Designing a minibinder against the bacterial inhibitor of vertebrate lysozyme

The target is the inhibitor of vertebrate lysozyme, a protein that helps bacteria withstand the host enzyme that attacks their cell wall.

Target sequence: MGRISSGGMMFKAITTVAALVIATSAMAQDDLTISSLAKGETTKAAFNQMVQGHKLPAWVMKGGTYTPAQTVTLGDETYQVMSACKPHDCGSQRIAVMWSEKSNQMTGLFSTIDEKTSQEKLTWLNVNDALSIDGKTVLFAALTGSLENHPDGFNFK

The site lies toward the target's C-terminus. It combines a helical stretch (S132, I133, D134, K136, T137, F140, A141, T144 and S146) with strand residues L122 and W124 and loop residues H150, G153, F154, F156 and K157.

The starting binder has 88 residues: GREYVPLILKAKDLKNKDLAKALARVFQDDLGLPPASPVEISESEDELEVVIGYADSREKAEAAKERAEAYLERRGLDDILEVYVGSR

Folding the sequences together gives this model.
Amino acid sequence: MGRISSGGMMFKAITTVAALVIATSAMAQDDLTISSLAKGETTKAAFNQMVQGHKLPAWVMKGGTYTPAQTVTLGDETYQVMSACKPHDCGSQRIAVMWSEKSNQMTGLFSTIDEKTSQEKLTWLNVNDALSIDGKTVLFAALTGSLENHPDGFNFK
Amino acid sequence: GREYVPLILKAKDLKNKDLAKALARVFQDDLGLPPASPVEISESEDELEVVIGYADSREKAEAAKERAEAYLERRGLDDILEVYVGSR
């Protein structure tokens, strides 16, 4: 029986279409942490630029004790905000990072507290005067737990 | 000793106290004001005041106040937060 269906049957209905649909949705970033940004293929260059010229302790790259990332909106742009502290010593060393996936902009704040004097030293990472007080306020709120306590309180628009 | 003039940030409702604490710390850095040590916070039943820092004259405190107020107005925060110059 030589009745030829048009090439459209086996040509247009290529069975490989299902494989293309599945691959793209599995790449969601479920575990955003400061250490994952530091190690990620698309984010490690921005992280290295953010910390350039600063000597951060090794626990930052290893991950530390961290909280889930939170989203804030500053103007028309959304940011992922992450915080972590020194394992077993969260009162003495803490870091926050704010990252825009859209622009890959990354800024941070590293804090040390002298336990004898309670004096806090803040080190701003890749923050300039053009970054409004809004971003600095978000970073500090992330360090202190205020952002976690009031997740809707730091969207500045 | 020399006494400095405090610049104070007030939250008119305690639901905004964490915002006020964070902004006060950032204003301290941006305005270049020497801090109080330890951080001076006064909380009443319905408001919180945080000392941003100290200026070395009332004229400098008023200039810093104007800069902080401009930020609050630009962001629409002036109805929930207030900056003022305190007594020496």

Its first helix supplies most of the interface, using D18, L19, L23, R25, V26, F27, D29 and D30, while Y71 and R75 reach the target from the second helix. Each mutant is made from the running best, initially this design, and compared with it. All structures and effects described here come from computation, and none from experiment.

1. Y to N at position 71 sends computed binding far down. The tyrosine, in the binder's second helix, rests against target I133 and hydrogen-bonds to target D134. The mutant has no reliable modelled pose, but asparagine is probably too short and polar to replace the ring's contact.

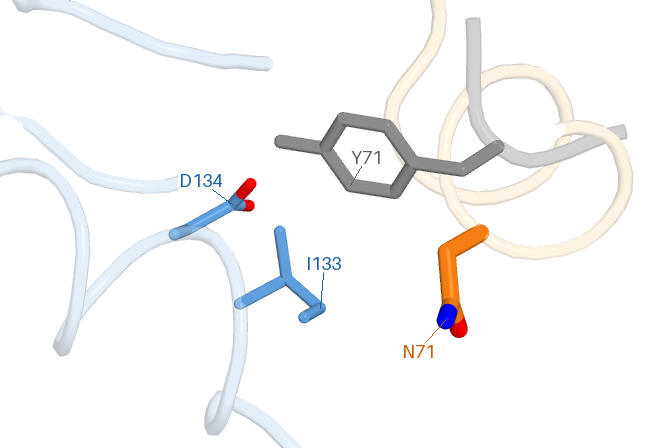
Y to N at position 71 beside target I133 and D134, with the old side chain gray, the new one orange and target residues blue. Each close-up shows one of several predicted models, with close polar atoms joined by dashes; the text goes by what most predictions agree on, which may be fewer bonds.

2. With L to I at position 23, the binder is predicted to bind worse. This first-helix leucine touches target T137, and the mutant's placement is uncertain. Isoleucine is the same size but branches closer to the backbone, which may suit the helix or the available space less well.

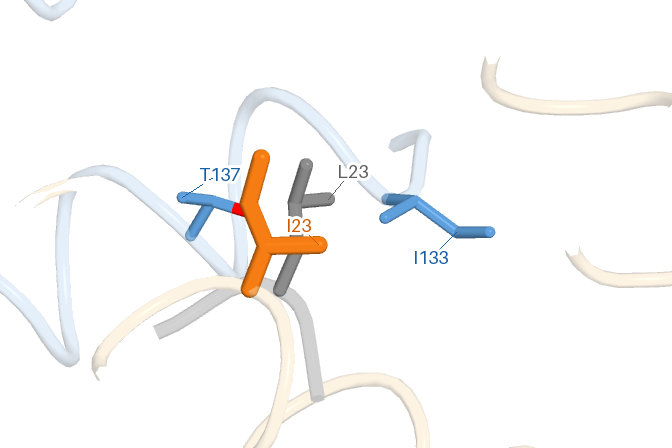
L to I at position 23, near target I133 and T137.

3. A to I at position 22 and S to A at position 37 leave computed binding about the same. In the first helix, alanine only grazes target T137, F140 and F154, whereas isoleucine sits against all of these and A141. The binder's loop serine loses its hydrogen bond to target Q119, and binder D29 gains contact with target W124. Gains and losses may cancel, or each may matter little.

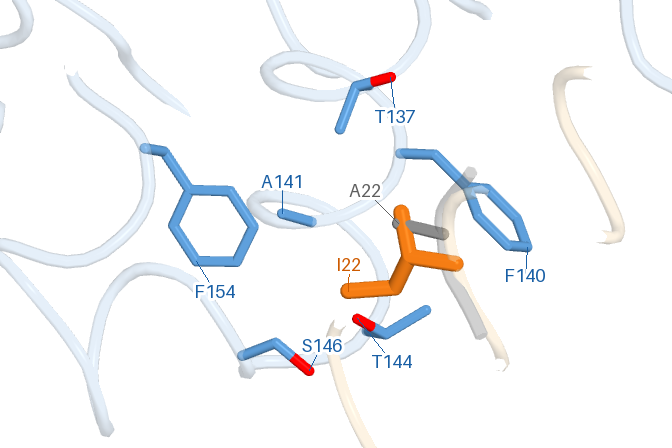
A to I at position 22, among target T137, F140, A141 and F154.

4. The mutant with D to Y at position 18 and A to F at position 22 is predicted to bind far worse. The aspartate touches target S146 and hydrogen-bonds to target H150. Adding large rings on successive turns of the first helix may crowd the interface, but no dependable pose emerges and the mutations cannot be judged separately.

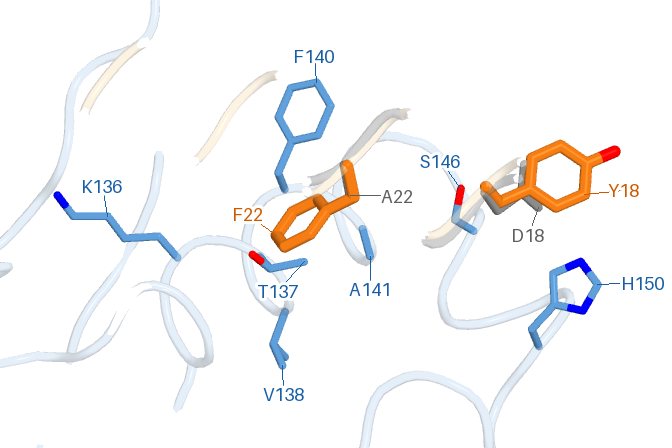
D to Y at position 18 and A to F at position 22, laid onto the earlier pose near target T137, F140, S146 and H150.

5. Combining A to F at position 22 with P to K at position 38 lowers computed binding sharply and leaves the docking uncertain. The proline, in a binder loop, has no lasting target contact. Suspicion falls on the phenylalanine, shared with the previous mutant, although losing proline could also alter the loop.

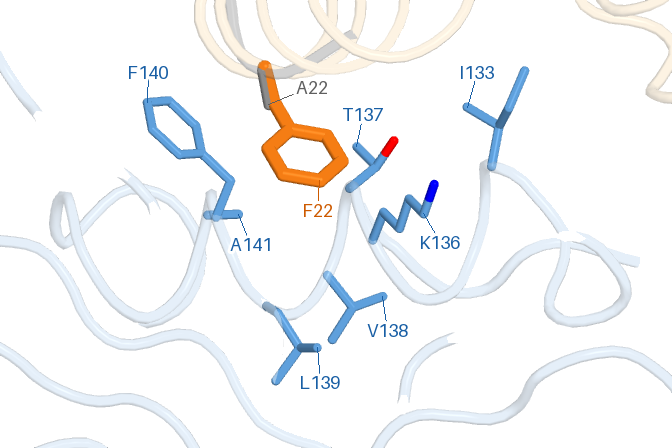
A to F at position 22, laid onto the earlier pose near target T137, F140 and A141.

6. For D to R at position 30, computed binding goes down. The first-helix aspartate touches target I133 and forms a salt bridge with target K136. The mutant cannot be placed with confidence, but a likely cause is that arginine brings positive charge toward that lysine, replacing attraction with repulsion.

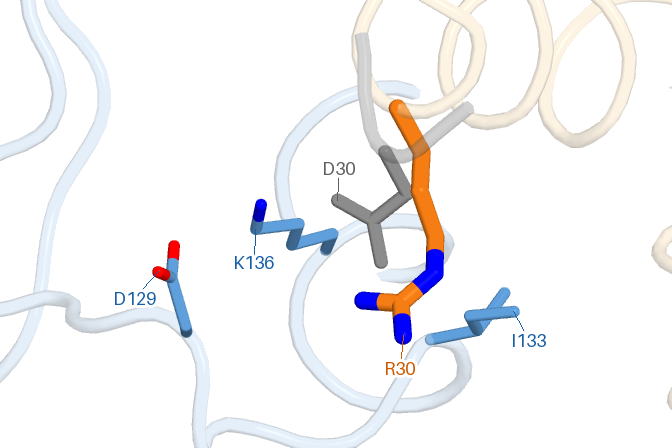
D to R at position 30, with target D129, I133 and K136.

7. A to Y at position 22 is predicted to bind much worse, with no trustworthy pose. This mutation stands alone, so the loss belongs to position 22. The space beside target T137, F140 and F154 seems to hold alanine or isoleucine but not an aromatic ring.

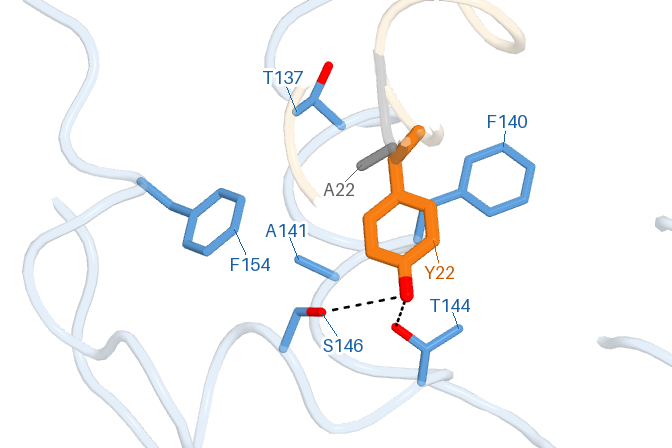
A to Y at position 22, beside target T137, F140, A141 and F154.

8. A to E at position 22 together with R to S at position 75 brings computed binding steeply down. The second-helix arginine forms a salt bridge with target D134, which serine cannot make, and glutamate introduces charge beside the target's phenylalanines. Either could contribute, and the pose is too uncertain to say more.

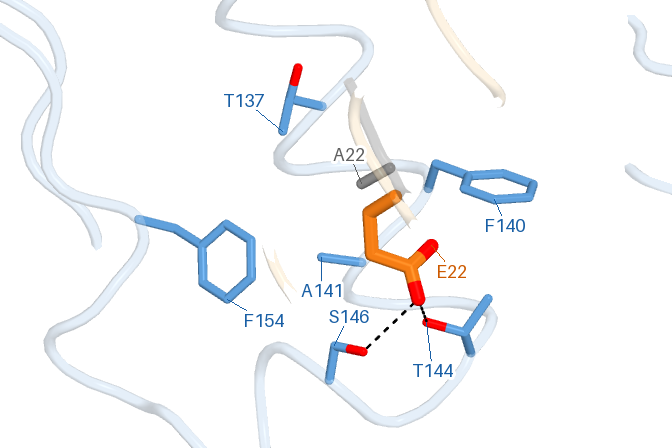
A to E at position 22, with target T137, F140, A141 and F154.

9. Alone, A to E at position 22 is predicted to bind worse. No firm pose results, but burying a carboxylate near target F140 and F154 is plausibly costly. The drop is smaller than in mutant 8, suggesting that losing binder R75 does additional harm there.

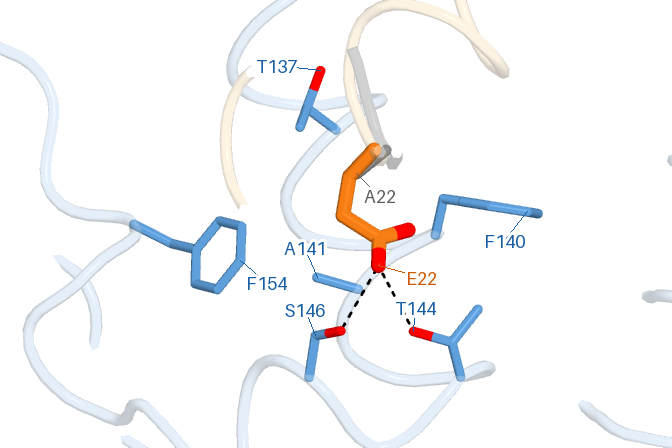
A to E at position 22, near target F140, T144, S146 and F154.

10. V to F at position 26 causes a large fall in computed binding. The first-helix valine nestles among target I133, K136 and T137. The mutant finds no convincing placement, probably because the ring is too bulky for this close fit between helices.

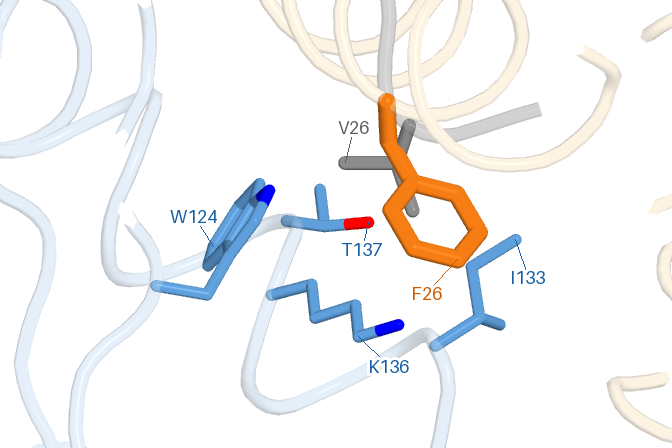
V to F at position 26, among target W124, I133, K136 and T137.

11. With D to E at position 30, computed binding goes up. Glutamate keeps the contact with target I133 and the salt bridge to target K136, and adds a hydrogen bond to target S132. Its extra methylene apparently extends its reach while preserving the charge that arginine reverses. This mutant becomes the running best.

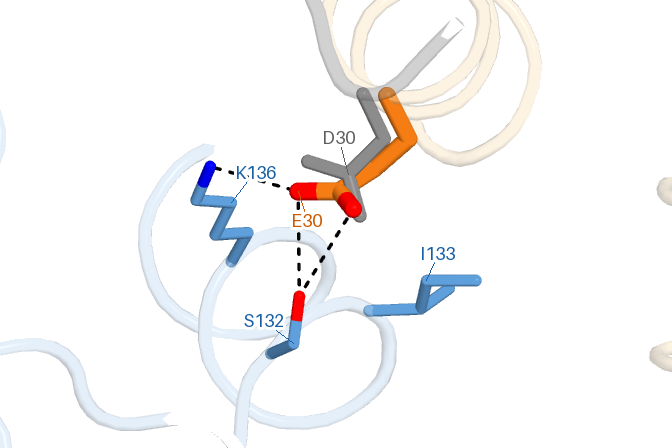
D to E at position 30, with target S132, I133 and K136.

12. A to G at position 22 is predicted to bind far worse. In the running best, the alanine's methyl group rests on target A141. Glycine removes that group and tends to destabilize helices, either of which could explain the loss, though the mutant's pose is unresolved.

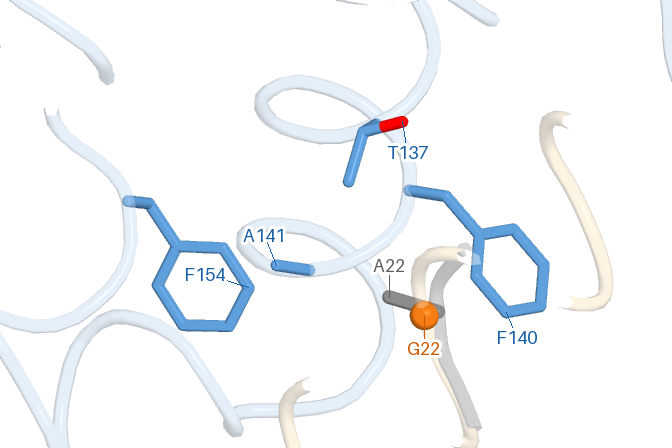
A to G at position 22, laid onto the earlier pose near target T137, F140, A141 and F154.

13. K to R at position 15, paired with A to E at position 22, takes computed binding a long way down. The lysine, in a binder loop, only brushes target H150, while the alanine meets target A141. No credible pose is found. Glutamate is the likelier culprit given mutant 9, but the arginine's share is unknown.

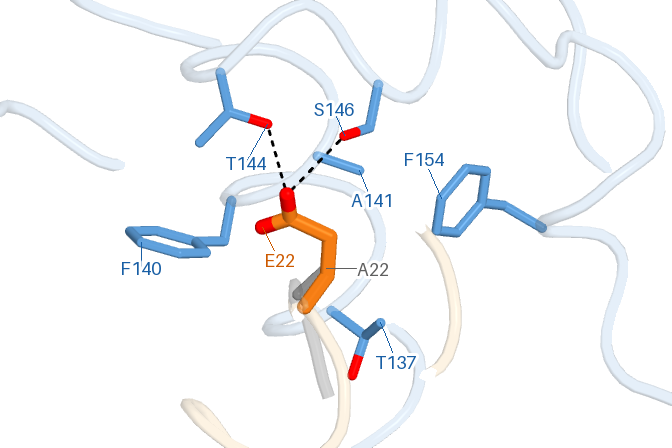
A to E at position 22, among target T137, F140, A141 and F154.

14. After K to Q at position 15, computed binding is essentially unchanged. Glutamine, like lysine, makes only glancing contact with target H150, so the charge here seems to matter little. Binder L77 also comes against target F156, without evident benefit. The mutation is not kept.

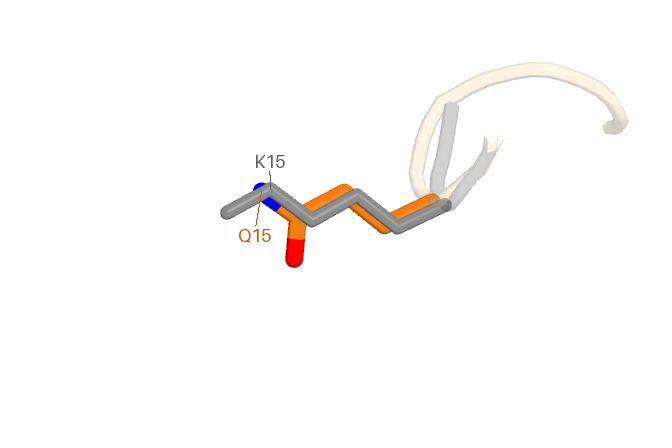
K to Q at position 15, with no target residue close enough to be drawn.

15. R to K at position 75 is predicted to bind far better. In the running best, arginine forms the salt bridge with target D134 and hydrogen-bonds to the backbone of target K157, and lysine does the same. Binder L77 gains contact with target F156, but that also happens in mutant 14, so the contacts do not explain so large a gain. This is the new running best, carrying E30 and K75.

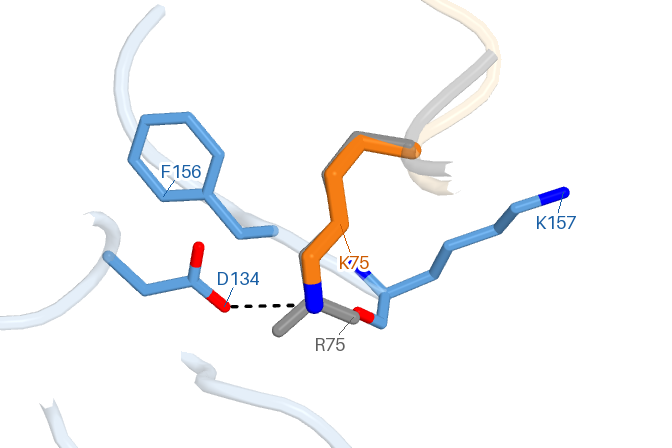
R to K at position 75, with target D134, F156 and K157.

16. When A to N at position 22 accompanies Y to W at position 71, computed binding goes up. Asparagine keeps alanine's contact with target A141, reaches target F140, and hydrogen-bonds to target T144 and S146. Compact and uncharged, it seems to satisfy these hydroxyl-bearing residues without a ring's bulk or glutamate's charge. Tryptophan retains tyrosine's contact with target I133 and hydrogen bond to target D134, and lies against target D134 and F156 as well. Binder E30 also settles against target S132. Neither mutation can be credited alone, and both enter the running best.

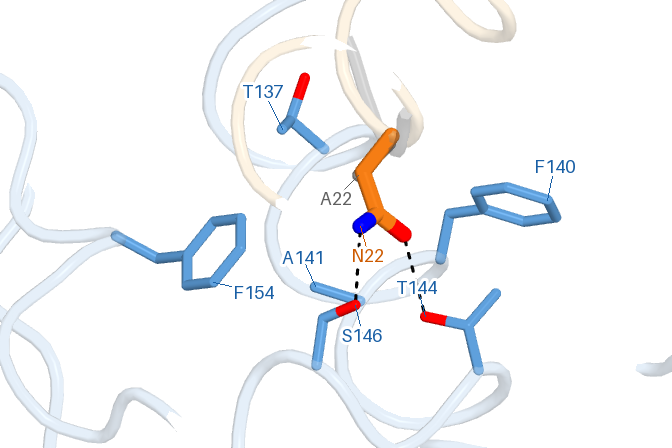
A to N at position 22, with target F140, A141, T144 and S146.

17. D to E at both positions 18 and 29 makes no real difference to computed binding. Residue 18 still touches target H150, but its hydrogen bond moves from there to target S146. Residue 29, previously just skimming target W124 and K136, now hydrogen-bonds to W124. These first-helix changes bring no net advantage, and neither is kept.

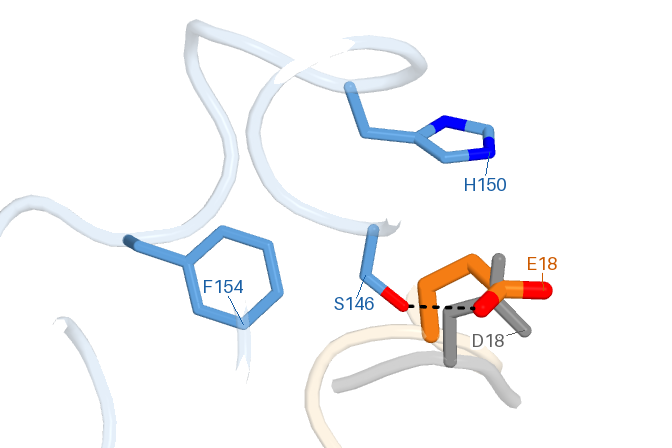
D to E at position 18, near target S146, H150 and F154.

18. The mutant with L to A at position 23 and R to Y at position 25 is predicted to bind much worse. In the running best, the leucine only lightly meets target I133 and T137, and the arginine lies against target F140. Alanine may weaken support for the first helix, or tyrosine may fit poorly, but the pose is doubtful and the effects are inseparable.

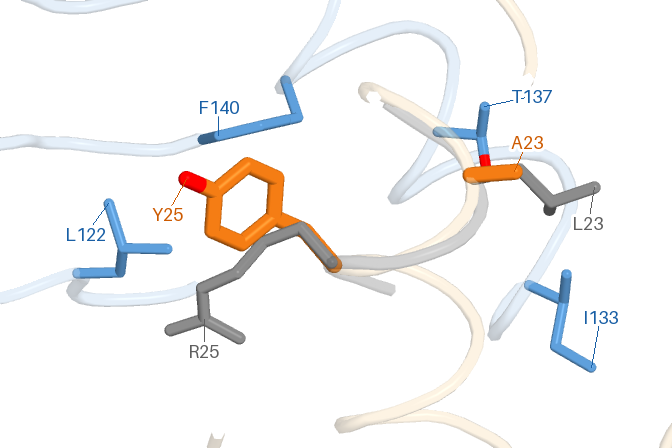
L to A at position 23 and R to Y at position 25, laid onto the earlier pose near target L122, I133, T137 and F140.

The best design overall is mutant 16, which carries A to N at position 22, D to E at position 30, Y to W at position 71 and R to K at position 75. It is predicted to bind far better than the start, and its interface is modelled with confidence.

Final sequence: GREYVPLILKAKDLKNKDLAKNLARVFQDELGLPPASPVEISESEDELEVVIGYADSREKAEAAKERAEAWLERKGLDDILEVYVGSR

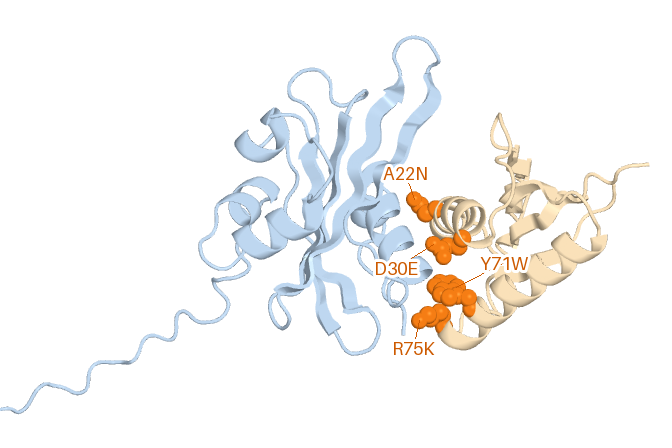
The final complex, with the target pale blue, the binder pale orange and side chains that differ from the start as orange spheres.

The predictions favor a binder that covers the target's nonpolar surface with closely fitting side chains and pairs with the charges nearby. Binder V26 and F27 cover target I133, binder L19 and L77 meet target F156, and binder R25 lies against target F140. Binder D18 hydrogen-bonds to target H150. Position 30 wants an acid facing target K136, preferably glutamate, and position 75 wants a base facing target D134, preferably lysine. Position 71 suits a large aromatic that can hydrogen-bond to that same aspartate. Position 22 suits a compact, uncharged side chain, and asparagine there reaches target T144 and S146, although its gain is seen only alongside binder W71.

The predictions argue against aromatic rings at positions 22 and 26, glycine or glutamate at 22, positive charge at 30 and a short polar residue at 71. Leucine is best left in place at 23.